A lone tryptophan lies beside the beta strands that form most of the binding site on this target, an ATP-binding protein from Gammaproteobacteria. The design set against it is a 65-residue minibinder.

Target sequence: MRRPQQENGNTVNYTTATQLFEDLMSAQAEGSLPKLRRKLIRTQLLIIDDLGIGGIDINIGPILLEIIDQQSAQGSLIITSQFPGSKWYDLFNDPTIADAILDRIVHRAHVIELKGESIRKLKAKGV

Starting binder: QNYYVYAIFKKNPELVVSALIEIFGEEIAAEFLKKFFEKLGYDDESIYEDVKDPEKAVEKLKKLL

Predicted starting complex, target first:
Amino acid sequence: MRRPQQENGNTVNYTTATQLFEDLMSAQAEGSLPKLRRKLIRTQLLIIDDLGIGGIDINIGPILLEIIDQQSAQGSLIITSQFPGSKWYDLFNDPTIADAILDRIVHRAHVIELKGESIRKLKAKGV
Amino acid sequence: QNYYVYAIFKKNPELVVSALIEIFGEEIAAEFLKKFFEKLGYDDESIYEDVKDPEKAVEKLKKLL
Repeated sequence: MRRPQQENGNTVNYTTATQLFEDLMSAQAEGSLPKLRRKLIRTQLLIIDDLGIGGIDINIGPILLEIIDQQSAQGSLIITSQFPGSKWYDLFNDPTIADAILDRIVHRAHVIELKGESIRKLKAKGV
Repeated sequence: QNYYVYAIFKKNPELVVSALIEIFGEEIAAEFLKKFFEKLGYDDESIYEDVKDPEKAVEKLKKLL
């Protein structure tokens, strides 16, 4: 394991949910989706920040589900959100995808509630 | 307003602790780890001190992963 690649390599990947969705859409349009998918799935720690800010494109939901399912089977996953799990159904436009993501994340995850000022510190640092 | 962290942890407790600190800061990382251990039933005062020390937090998380 090489520590210098912690945030940009196969060891740790940090992204906001919005940036992830944009990257997935761009990769799909450019034909580079298989490469991005493999990078994310092989990530040892994947951090997706601020899930639920903005909508989720109907074409991205299934791709996101596949990535999360395969990555979290062998790696660590952290997702942050302003929304409790009970609200995630409303964040996805497809009930079948919403149910699958809830089952993969909300029902498997340890869910920890933090004070609002905690996320403000993160955003102020530009991570 | 509150924020929710959804965590699925696998091996590599050193990676988990260091990333929590680098991305969320020491204070937020300690708060998260304290609540995480409390939810697992660890409720003694040593938890509060251990989660502030990255090496001790790693050791404690190792036992759970």

In the starting model, the binder's first strand makes backbone hydrogen bonds with target strands on both sides, and its Tyr6 reaches the tryptophan, Trp88. Its first two helices cover neighbouring, largely nonpolar surface. Each step alters the best design so far, called the parent. All structures and binding effects here are computed estimates, which only experiment could confirm.

## Step 1: E22K, F24Y and F36Y

With E22K, F24Y and F36Y, the binder is predicted to grip the target better. Binder residue 24, in the first helix, leaves the target's Thr80 and hydrogen-bonds to Asp49, a partner suited to the new hydroxyl. In the second helix, Tyr36 keeps the target's His110 but loses Ile112, while the binder's Lys22 makes no lasting contact. The new bond may explain the gain, though no swap is isolated. All three are carried forward.

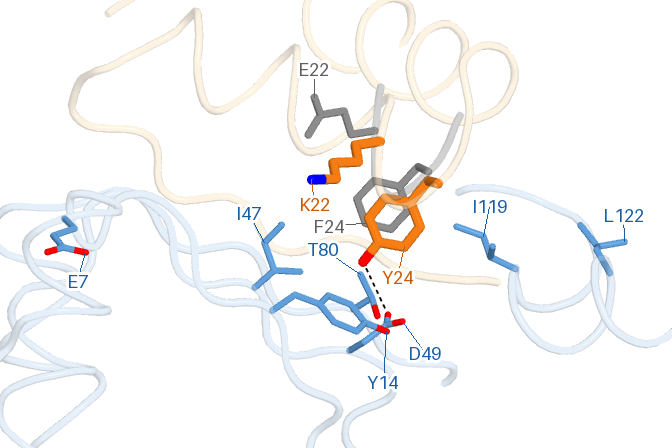
F24Y and E22K near target Tyr14, Asp49 and Thr80, with old side chains gray, new ones orange and target residues blue. In every panel, a dashed line is a polar contact in that particular model; a bond that most other predictions lack is treated as absent in the text.

## Step 2: A7P

The A7P variant's predicted grip is about the same as before. Proline has no amide hydrogen, and this strand position trades its backbone bond to the target's His110 for side-chain packing. New contacts nearby, including binder Tyr6 against target Ala109, may compensate. The parent stays.

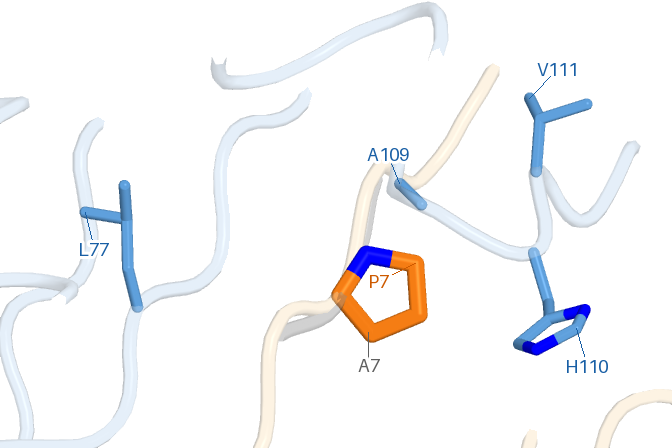
A7P beside target Leu77, Ala109 and His110.

## Step 3: Y3H, V5L and Y36L

Next come Y3H, V5L and Y36L, which give a looser predicted binder than the parent. In the binder's strand, His3 loses the tyrosine's hydrogen bond to target Asp50 and its packing on Thr80 and Ser81, while Leu5 exchanges target Leu114 for Ile78. Backbone pairing survives and binder Leu36 adds target Ile112, so poorer side-chain fit along the strand is a plausible cause. The swaps are dropped.

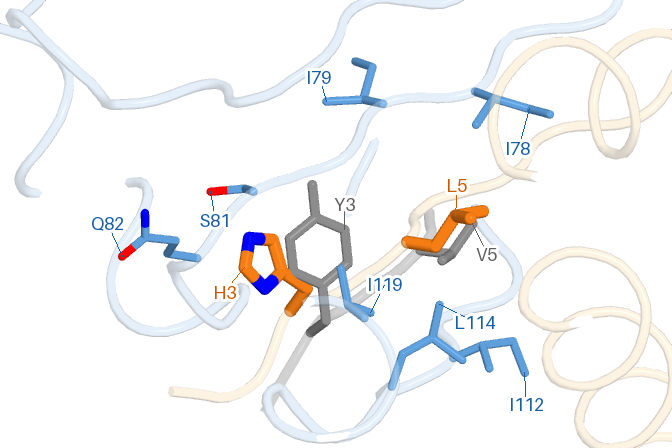
Y3H and V5L near target Ile78, Gln82 and Leu114.

## Step 4: I28V

After I28V, computed affinity is essentially maintained. The isoleucine in the binder's second helix only grazes target Leu114 and Ile119, whereas valine rests against Ile119 and Leu122. This small nonpolar contact brings no clear benefit, and the parent is kept.

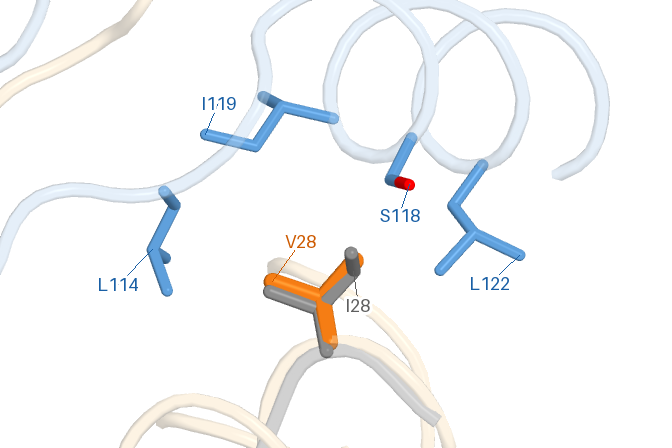
I28V near target Leu114, Ile119 and Leu122.

## Step 5: Y4S, A7G and Y36T

If Y4S, A7G and Y36T are tested together, they should come out far behind the parent. The binder's Tyr4 lies across target Gln82, Phe83, Pro84, Val111 and Glu113; serine keeps only the backbone bond to Ser81. Binder Gly7 and Thr36 both retain target His110. The lost ring is the likeliest cause, although glycine may also loosen the strand. None is retained.

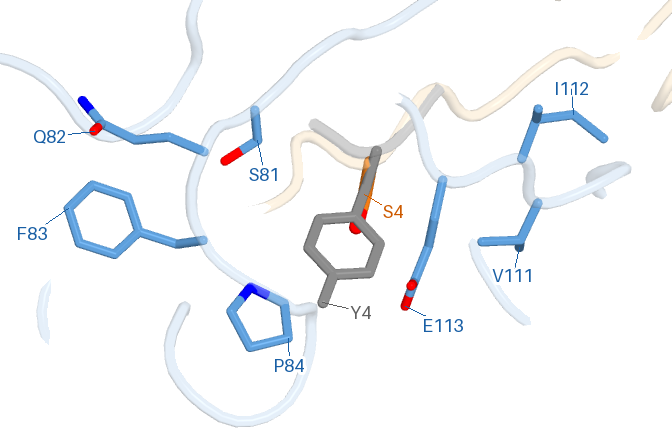
Y4S beside target Gln82, Phe83 and Pro84.

## Step 6: K10Y, K35Y and Y36S

With K10Y, K35Y and Y36S, the modelled binder holds the target about as well as before. Tyr10, in the loop after the binder's strand, keeps the backbone bond to target Ser76 and removes a positive charge near Arg108. Binder Tyr35 shifts from target Ile112 and Glu113 to His110, which Ser36 releases. One ring may be standing in for another. The parent is unchanged.

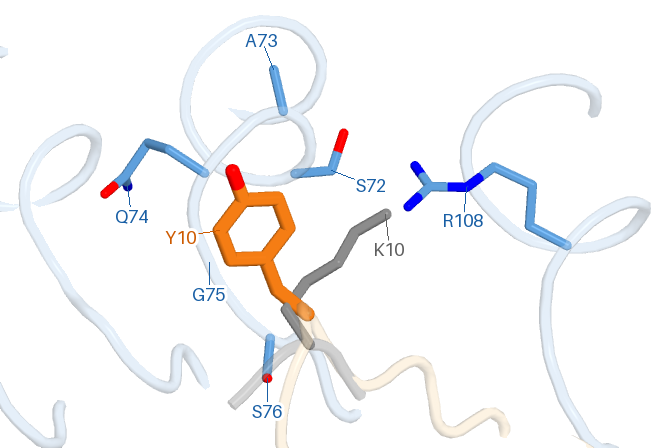
K10Y near target Gln74, Ser76 and Arg108.

## Step 7: Y4L, E31W and K35E

The variant carrying Y4L, E31W and K35E has a looser expected grip. Binder Leu4 still reaches target Pro84 and Glu113 but loses Gln82, Phe83 and Val111, again suggesting that this surface suits a broad ring. In the binder's second helix, Trp31 only brushes target Leu114, and Glu35 lacks lysine's bond to the Glu113 backbone. Binder Tyr24 also loses its bond to target Asp49. The variant is set aside.

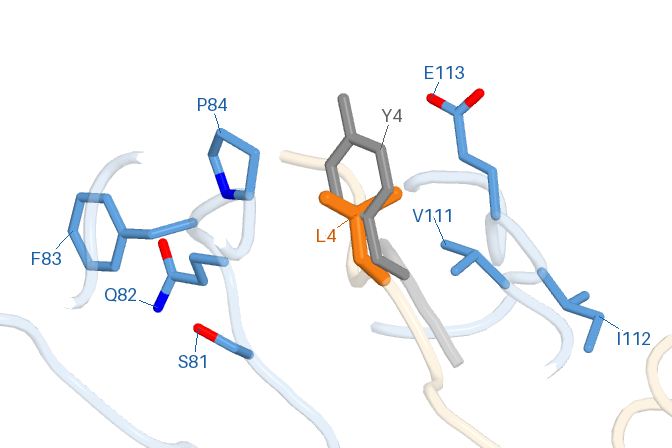
Y4L beside target Phe83, Pro84 and Glu113.

## Step 8: F9G

Here the swap is F9G, and the result is a much looser predicted binder. The binder's Phe9, just past the strand, covers target Ile78; glycine cannot. Neighbouring Lys10 also loses its backbone bond to target Ser76. The phenylalanine probably both buries nonpolar surface and steadies the loop, and it stays.

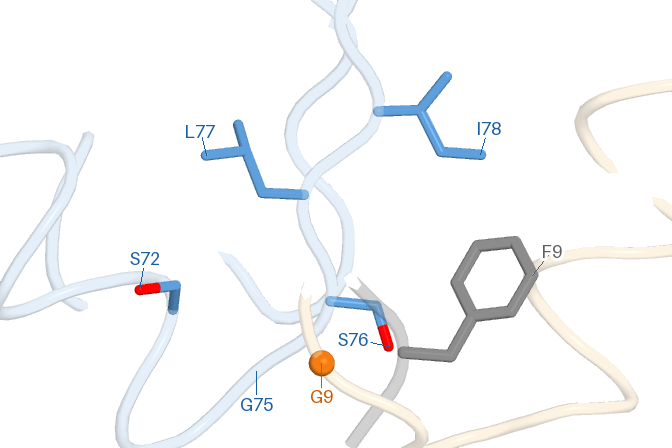
F9G near target Ser76 and Ile78.

## Step 9: Y3W, K10E and L20V

Following Y3W, K10E and L20V, computed affinity falls sharply. Binder Trp3 touches more of the target than tyrosine does but loses the hydrogen bond to Asp50. Binder Glu10 removes the like-charge pairing with target Arg108, yet gives up its hold on Gln74, Gly75 and Ser76. Val20, in the binder's first helix, scarcely reaches target Ile78, where leucine sits firmly. Any of these losses could matter, and the parent stands.

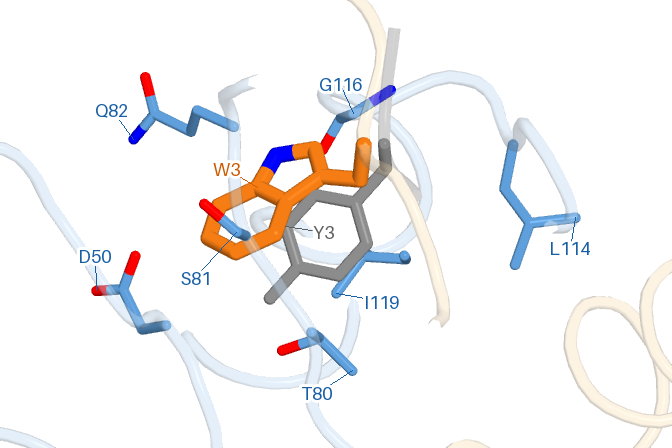
Y3W among target Asp50, Gln82 and Ile119.

## Step 10: Q1S, L15I and V58A

Tested together, Q1S, L15I and V58A should finish level with the parent. Binder Ser1 preserves the bond to target Gly116, which needs only backbone atoms. Ile15, in the binder's first helix, exchanges target Thr11 and Gln44 for Leu45, and binder residue 58 has no stable contact in either form. The swaps are not adopted.

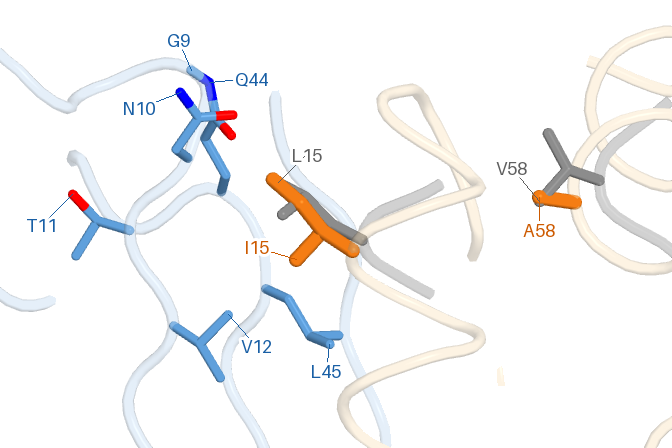
L15I and V58A, with target Thr11, Gln44 and Leu45.

## Step 11: V16I

With V16I, the binder is expected to grip better. Valine in the binder's first helix only skims target Leu45 and Ser76, while isoleucine settles against Ser76. Its extra carbon plausibly fills a small gap. This variant becomes the parent.

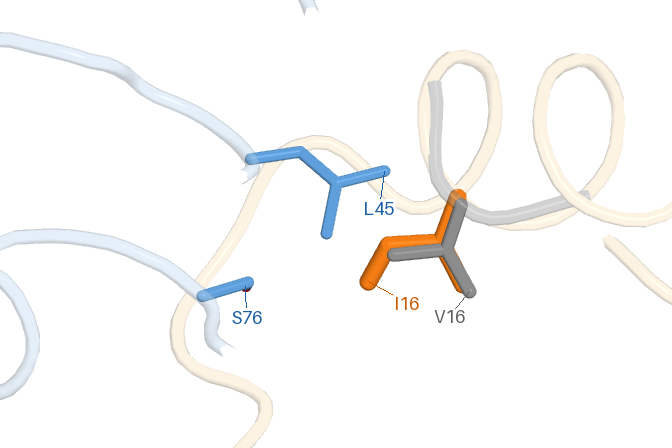
V16I near target Leu45 and Ser76.

## Step 12: L15I

The L15I variant's modelled grip is neither appreciably tighter nor looser. The binder side chain moves from target Val12 to Thr11 and Leu45, suggesting that this edge accepts either isomer. Binder Tyr3 also loses its bond to target Asp50, so that bond seems dispensable. Leucine remains.

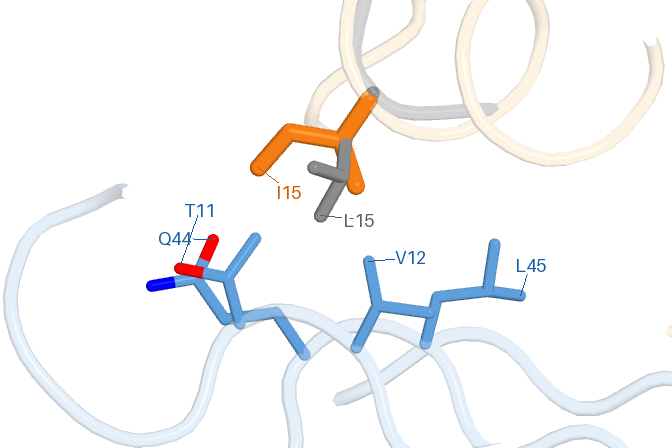
L15I among target Thr11, Val12 and Leu45.

## Step 13: Q1S, I28V and Y42V

The swaps Q1S, I28V and Y42V yield a tighter predicted binder than the parent. Binder Ser1 makes a backbone bond to target Gly116, which glutamine barely reaches in this parent. Binder Val28 keeps target Ser118 and trades Ile119 for Leu122, while Phe32 gains target Leu114. Binder loop residue 42 stays clear of the target. Since Q1S and I28V brought no gain in earlier steps, the contacts leave the cause unsettled. All three are kept.

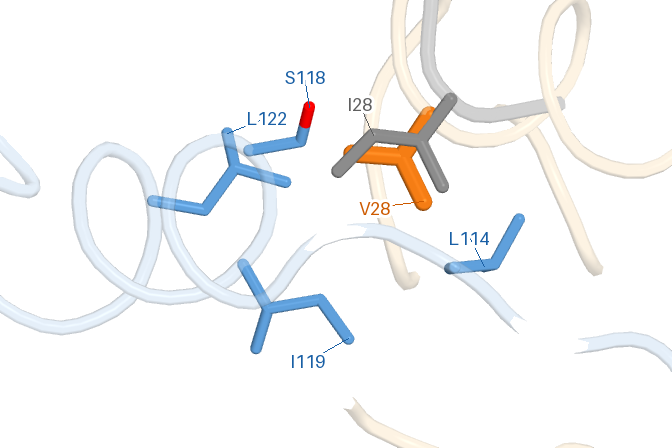
I28V near target Ser118, Ile119 and Leu122.

## Step 14: N2Y, K10R and K22E

After N2Y, K10R and K22E, predicted affinity holds roughly steady. Binder Tyr2 loses asparagine's hydrogen bond to target Glu113, while Arg10 adds one to the backbone of target Ser72, and the effects may cancel. Binder residue 22 makes no lasting contact with either charge. The parent is retained.

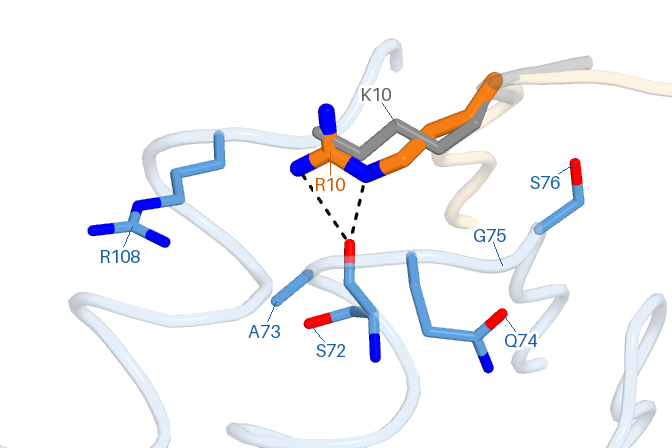
K10R near target Ser72, Gln74 and Arg108.

## Step 15: A7R, L15A and Y36V

A binder with A7R, L15A and Y36V should fall far behind the parent. Its Arg7 loses the backbone bond to target His110, and its Ser1 and Asn2 release target Gly116 and Glu113. Proline was tolerated without the His110 bond, so arginine's bulk may be disturbing the strand. Binder Ala15 and Val36 also surrender their helix packing, which makes the loss hard to assign. The swaps are discarded.

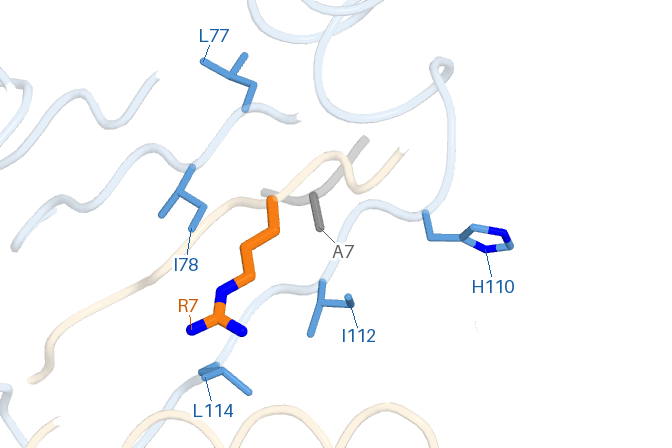
A7R near target Leu77, His110 and Ile112.

## Step 16: S1G, Y24F and Y36F

With S1G, Y24F and Y36F, the binder is predicted to grip worse. Binder Gly1 and Phe36 keep their predecessors' contacts, but Phe24 abandons target Asp49 for Thr80, and binder Val5 loses target Thr80 and Leu114. This mirrors step 1 and supports a role for the Tyr24 hydroxyl, without isolating it. The parent stays.

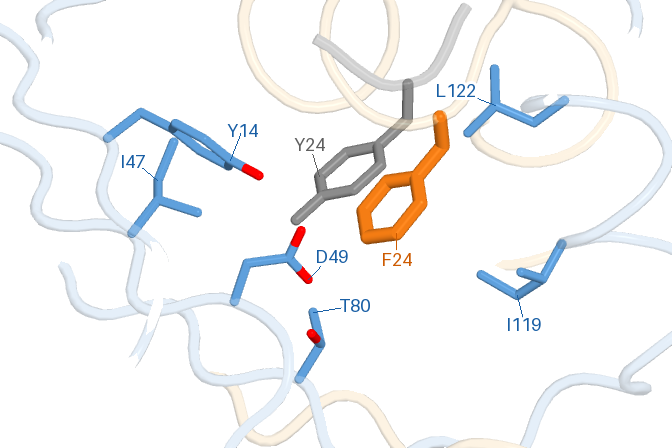
Y24F near target Asp49 and Thr80.

## What the target wants from a binder

The best design comes from step 13 and carries Q1S, V16I, E22K, F24Y, I28V, F36Y and Y42V. Its interface is modelled with confidence, and it is predicted to bind far better than the start.

Final binder: SNYYVYAIFKKNPELIVSALIKIYGEEVAAEFLKKYFEKLGVDDESIYEDVKDPEKAVEKLKKLL

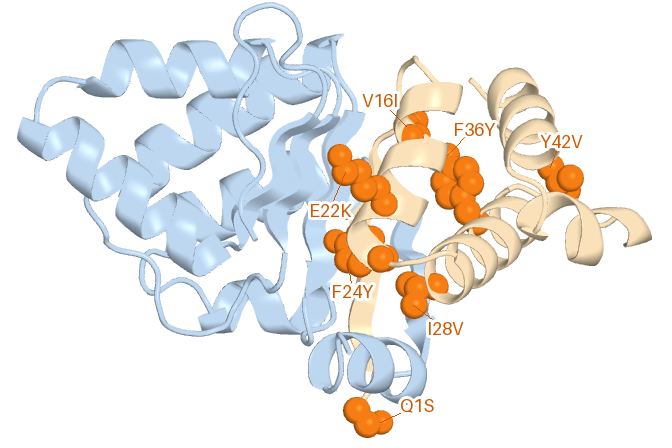
The final complex, with the target pale blue, the binder pale orange and side chains that differ from the start as orange spheres.

The predictions favor a binder strand paired with the target backbone along Leu77 to Ser81 and His110 to Leu114. On that strand they favor tyrosine at position 3 near target Gln82, a broad ring at 4 over Phe83 and Pro84, and a compact residue at 7. Binder Tyr6, against target Trp88, is never varied, so its importance is inferred from contacts alone.

Beyond the strand, the models favor phenylalanine at binder position 9 and probably leucine at 20 to cover target Ile78, isoleucine at 16 near Ser76, and tyrosine at 24 to bond with Asp49. Binder position 22 appears tolerant, 15 accepts leucine or isoleucine, and 10 accepts lysine, arginine or tyrosine.

The clearest change to avoid is stripping the side chain from binder position 9. Shrinking Tyr4, replacing Tyr3, or placing arginine at 7 or glutamate at 10 also accompanies weaker predicted binding, though always alongside other swaps.